# A nanobody against a Chryseobacterium response regulator

A phenylalanine at the end of the last helix stood out in this site, ringed in the starting model by side chains from all three loops of a nanobody. It belonged to the target, a DNA-binding response regulator from the Chryseobacterium group, possibly just one domain of that protein.

Target sequence: MKVETFSKNTNQKPINISKREREIIKLYCEGNEVKKIASLLNISEFTVKSHLKNIYKKLGVRNARELSSYFENFS

Starting nanobody: QVQLVESGGGLVQAGGSLRLSCAASGYTDNIISIGWYRQAPGKERELVAGINLVLDRTYYADSVKGRFTISRDNAKNTVYLQMNSLKPEDTAVYYCAASLLNNPYLLYWGQGTQVTVSS

Every structure and change in binding described here was computed, and none was measured. Numbering runs sequentially along each chain and follows no antibody scheme.

The phenylalanine was Phe71, flanked by target Tyr70 and by a tail containing Glu72, Asn73 and Phe74. The binder also reached the helix carrying Arg22 to Cys29 and the loop from Gln12 to Ile15. Each mutant was built on the incumbent, the best design so far, and compared with it.

## 1. N30D

Binder Asn30, in CDR1, rested on target Pro14 and hydrogen-bonded to the backbone of Ile15. The prediction was that N30D weakened binding, so it was dropped. The aspartate only grazed Ile15. A carboxylate cannot donate a hydrogen bond as an amide can, which probably made it a poorer partner for that backbone.

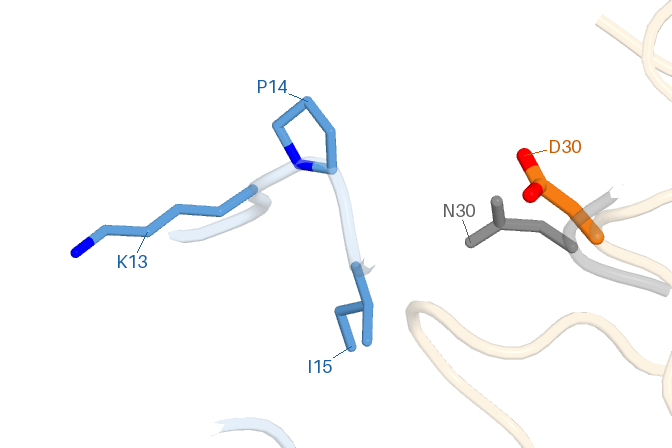
N30D beside target Lys13, Pro14 and Ile15, with the old side chain gray, the new one orange and target residues blue. These views use one predicted model apiece and draw its polar contacts as dashes; the discussion ignores those that don't recur across predictions.

## 2. D29N

Next door, binder Asp29 used its backbone to hydrogen-bond to target Arg22. The predicted affinity with D29N roughly equalled that of the incumbent, which stayed. Asn29 merely brushed target Asn16 and Arg22, suggesting that neither the charge nor the lost bond mattered much.

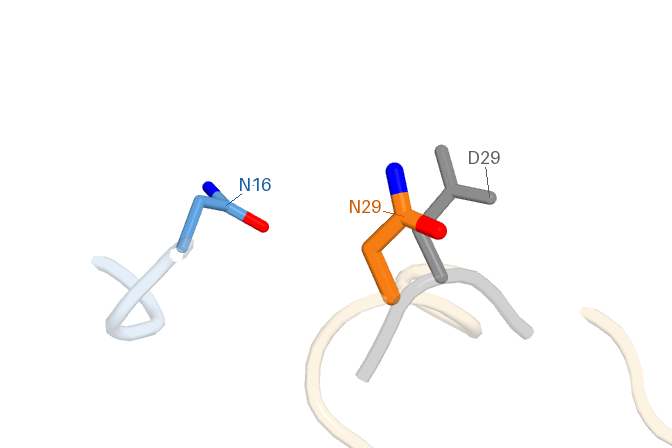
D29N beside target Asn16.

## 3. I34H

Binder Ile34, at the end of CDR1, made only glancing contact with target Phe74. I34H made modelled binding much weaker and was discarded. The histidine was just as remote from Phe74, and the contacts did not explain so large a loss. This position usually faces the nanobody core, where a polar ring may have disturbed the support for the loops.

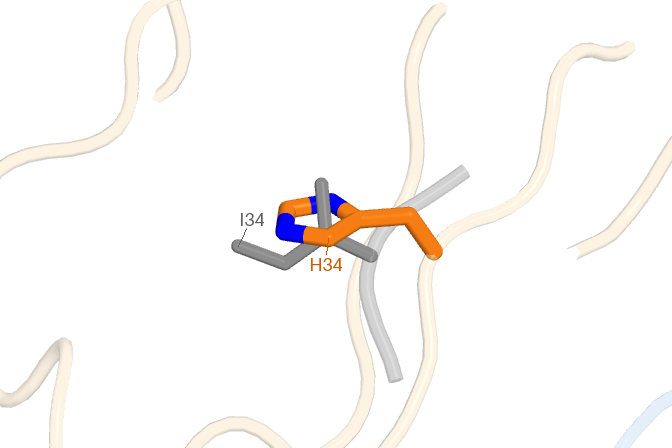
I34H, with no target residue near enough to draw.

## 4. L55E

Binder Leu55, in CDR2, lay against target Cys29 and Phe71. Following L55E, the complex showed severely impaired binding in the model, and the leucine stayed. No reliable pose emerged, so the new contacts were unknown. A short, charged side chain plausibly suited this nonpolar patch badly, especially with target Glu30 and Glu72 nearby.

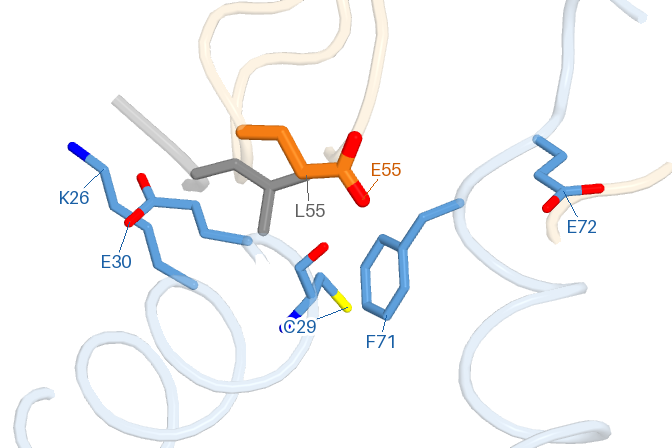
L55E among target Lys26, Cys29, Glu30, Phe71 and Glu72.

## 5. Y59D

Binder Tyr59, in CDR2, packed against target Phe74. Computationally, the Y59D mutant bound less well than the incumbent and was set aside. Aspartate hardly reached Phe74, and binder Ser33 lost its hydrogen bond to target Asn73. Removing the aromatic ring probably loosened the hold on the tail.

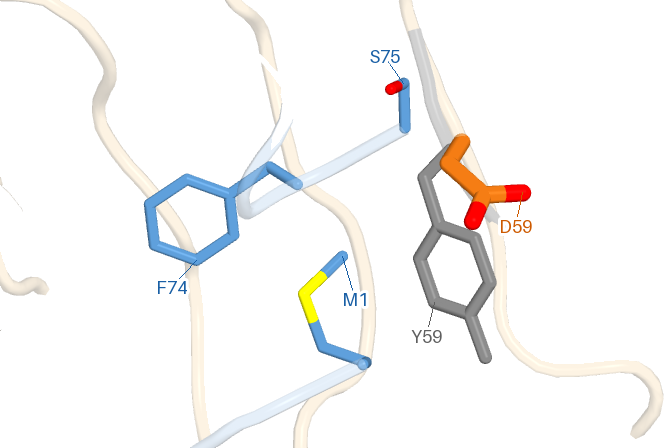
Y59D with target Met1, Phe74 and Ser75, the old binder overlaid on the new pose.

## 6. N30I

This mutant returned to binder Asn30, with its contact on target Pro14 and its bond to the Ile15 backbone. Predicted binding after N30I was worse than the incumbent's, and asparagine was retained. Isoleucine, like aspartate, made only slight contact with Ile15. Neither has a side-chain hydrogen-bond donor, so the amide seemed the likely requirement.

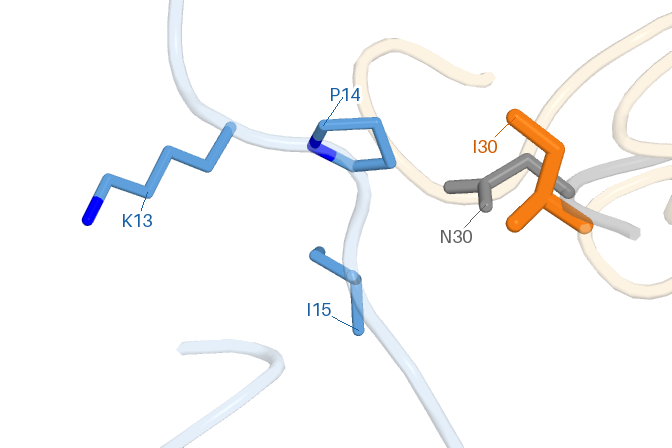
N30I beside target Lys13, Pro14 and Ile15.

## 7. Y27H

Binder Tyr27, in CDR1, hydrogen-bonded to the backbone of target Gln12. The expectation from the model was that Y27H left binding essentially unchanged, and it was not adopted. Histidine made no persistent target contact, and binder Asn30 lost its bond to Ile15. The tyrosine's bond therefore looked dispensable. The tolerated loss at Asn30 also warned that a single hydrogen bond might not fully explain the preference for asparagine.

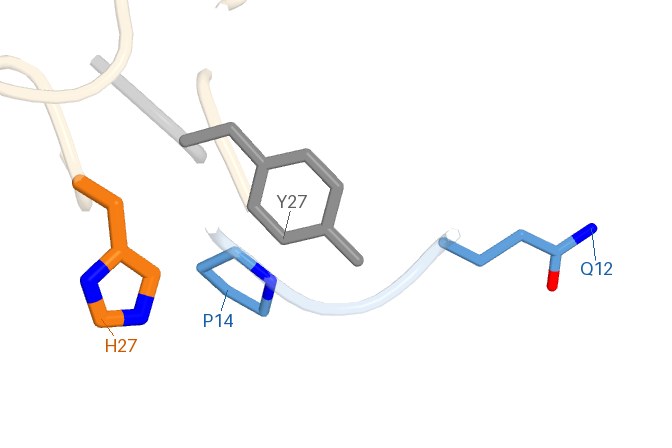
Y27H beside target Gln12 and Pro14.

## 8. L55Q and N102D

Binder Leu55 covered target Cys29 and Phe71, while Asn102, in CDR3, leaned on target Ile15. The computed affinity with L55Q and N102D trailed far behind the incumbent's, and neither was kept. The mutant could not be placed with confidence. Losing the leucine again was a reasonable suspect, but the charge introduced near Ile15 could also have been responsible.

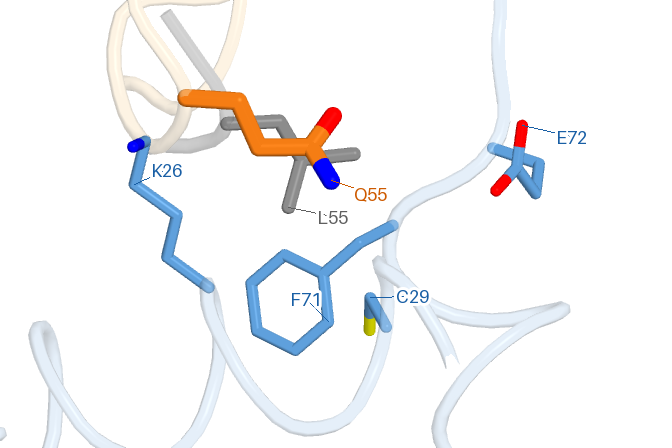
L55Q with target Lys26, Cys29, Phe71 and Glu72, the mutant overlaid on the earlier pose.

## 9. I51Y and R57N

In CDR2, binder Ile51 only skimmed target Phe74, whereas Arg57 formed a salt bridge with target Glu72. Together, I51Y and R57N made predicted binding far weaker, and both were abandoned. No trustworthy pose was obtained. Asparagine cannot form a salt bridge, and tyrosine may have crowded a normally inward-facing position, but the two effects could not be separated.

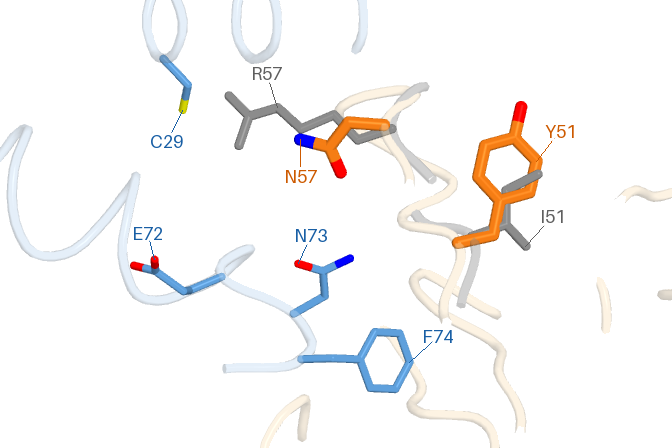
R57N and I51Y with target Cys29, Glu72, Asn73 and Phe74.

## 10. N102Q

Binder Asn102, which lay against target Ile15, was lengthened by one methylene. Following N102Q, the complex showed improved binding in the model, and this mutant became the incumbent. Glutamine kept the Ile15 contact, added packing with Gln12 and hydrogen-bonded to the backbone of Lys13. Binder Asn30 now packed against Ile15 too. The extra reach probably let the amide find backbone left exposed by the target loop.

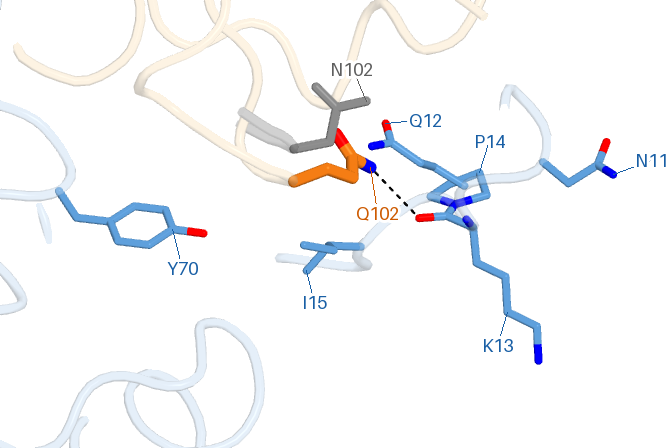
N102Q beside the target loop from Asn11 to Ile15, and Tyr70.

## 11. L55R

Binder Leu55 still sat on target Cys29 and Phe71. Computationally, the L55R mutant compared unfavorably with the incumbent and was dropped. Arginine kept both contacts and hydrogen-bonded to the backbones of target Cys29, Ser68 and Phe71. However, binder Ile32 lost its packing on target Tyr70 and binder Asp56 its packing on target Lys26, while the bonds around target Asn73 rearranged. The long aliphatic stem may explain why arginine fared less badly than glutamate, yet this patch apparently preferred a compact hydrophobe.

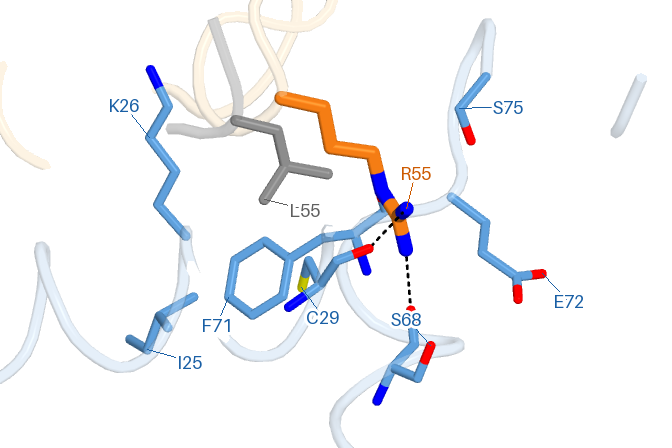
L55R with target Ile25, Lys26, Cys29, Ser68, Phe71, Glu72 and Ser75.

## 12. Y27L and D56E

In the incumbent, binder Tyr27 bonded to the target Gln12 backbone and touched Pro14, while Asp56, in CDR2, lay against target Lys26. Predicted binding after Y27L and D56E was better, and both were carried forward. Leucine gave up the hydrogen bond but packed against Gln12 and Pro14, and glutamate stayed on Lys26. Binder Tyr108 also regained a bond to Gln12. A snugger nonpolar fit or a longer acid near the lysine could have helped, but neither replacement was tested alone.

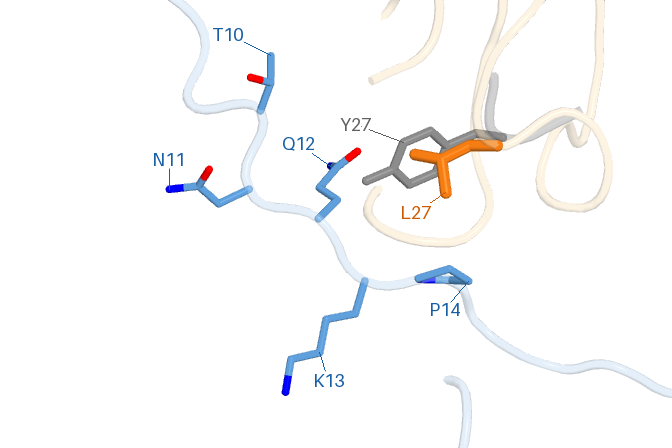
Y27L beside the target loop from Thr10 to Pro14.

## 13. V54F

Binder Val54, in CDR2, touched target Phe71. The model's verdict was that V54F strengthened binding, making this the new incumbent. Phenylalanine kept Phe71 and extended to target Arg22 and Ile25. The ring probably filled space between the helices that valine could not reach, covering both the isoleucine and the aliphatic part of the arginine.

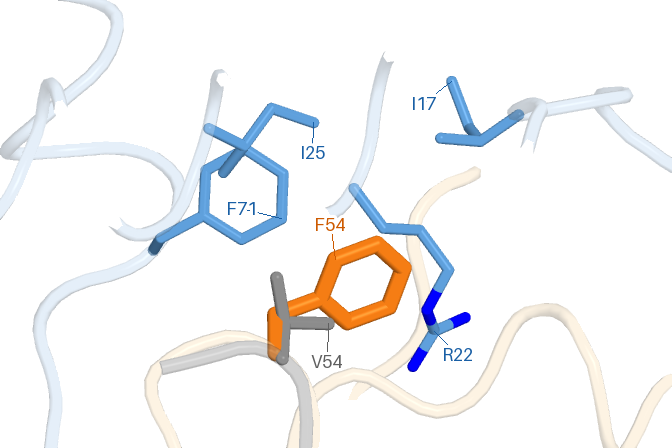
V54F among target Ile17, Arg22, Ile25 and Phe71.

## 14. L106R

Binder Leu106, in CDR3, was in marginal contact with target Glu4. The modelled affinity with L106R about matched that of the incumbent, which stood. Arginine found no lasting target partner, although binder Tyr105 gained a hydrogen bond to target Ser69. At this edge of the interface, a nearby opposite charge was apparently not enough to secure a salt bridge.

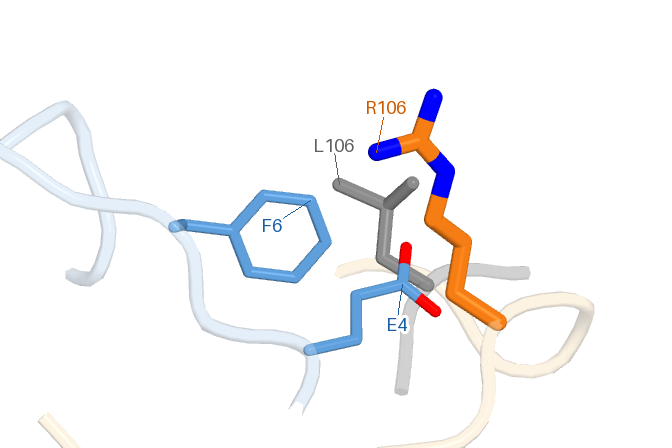
L106R near target Glu4 and Phe6.

## 15. D29N

By now, binder Asp29 only brushed target Arg22. In this background D29N made predicted binding no different to speak of, and aspartate remained. Asn29 formed a backbone hydrogen bond to Arg22, the very bond that the same replacement had earlier lost. That contact seemed to come and go with little consequence.

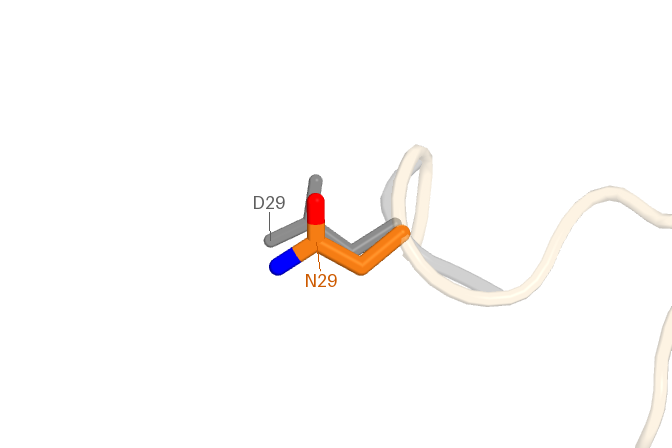
D29N, with no target residue close enough to show.

## 16. N52W

Binder Asn52, in CDR2, hydrogen-bonded to target Asn73 and the backbone of Phe71. Following N52W, the complex showed greatly impaired binding in the model, and asparagine stayed. Tryptophan kept a bond to Phe71 and packed against Phe74, and further packing appeared elsewhere. Yet both this position and binder Ser33 lost their bonds to Asn73. The bulky indole probably disrupted a polar network that extra packing could not replace.

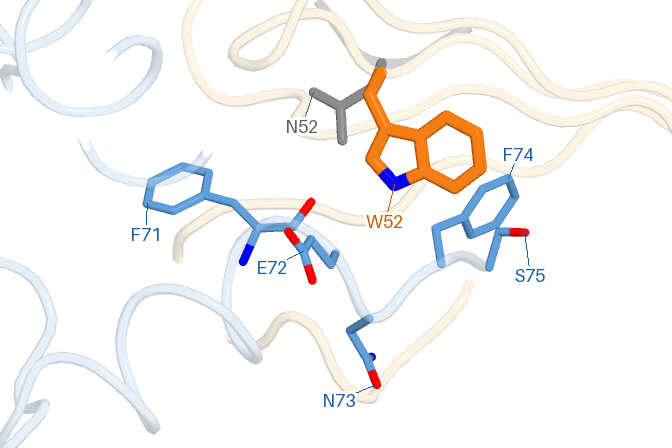
N52W beside target Phe71, Glu72, Asn73, Phe74 and Ser75.

## What the target favored

The best design carried Y27L, V54F, D56E and N102Q. It was predicted to bind far better than the starting nanobody, with a confidently modelled interface.

Final nanobody: QVQLVESGGGLVQAGGSLRLSCAASGLTDNIISIGWYRQAPGKERELVAGINLFLERTYYADSVKGRFTISRDNAKNTVYLQMNSLKPEDTAVYYCAASLLQNPYLLYWGQGTQVTVSS

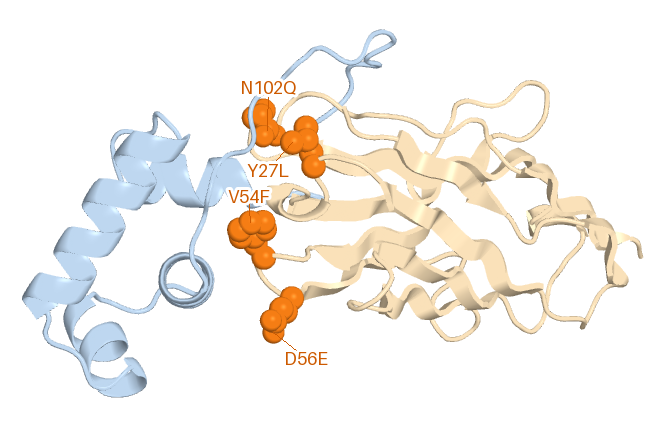
The final complex, with the target pale blue, the binder pale orange and side chains that differ from the start as orange spheres.

The predictions favored a nonpolar collar around target Phe71, with an aromatic ring at binder position 54 reaching toward the neighboring helix and leucine at 55. Binder Ile32 and Leu101 completed the collar but were never varied. The target's tail was best served by binder Tyr59 against Phe74 and by small polar side chains, Asn52 and Ser33, bonding to Asn73. The salt bridge from binder Arg57 to target Glu72 persisted, though its own worth was never isolated.

Along the target's Gln12 to Ile15 loop, the models preferred amides of the right reach, asparagine at binder position 30 and glutamine at 102. Leu27 and Glu56 were supported only as a pair, and positions 29 and 106 seemed indifferent to the changes tried. The predictions argued against charge at 55, bulk at 52, a small acid in place of Tyr59, and histidine at the probably buried position 34.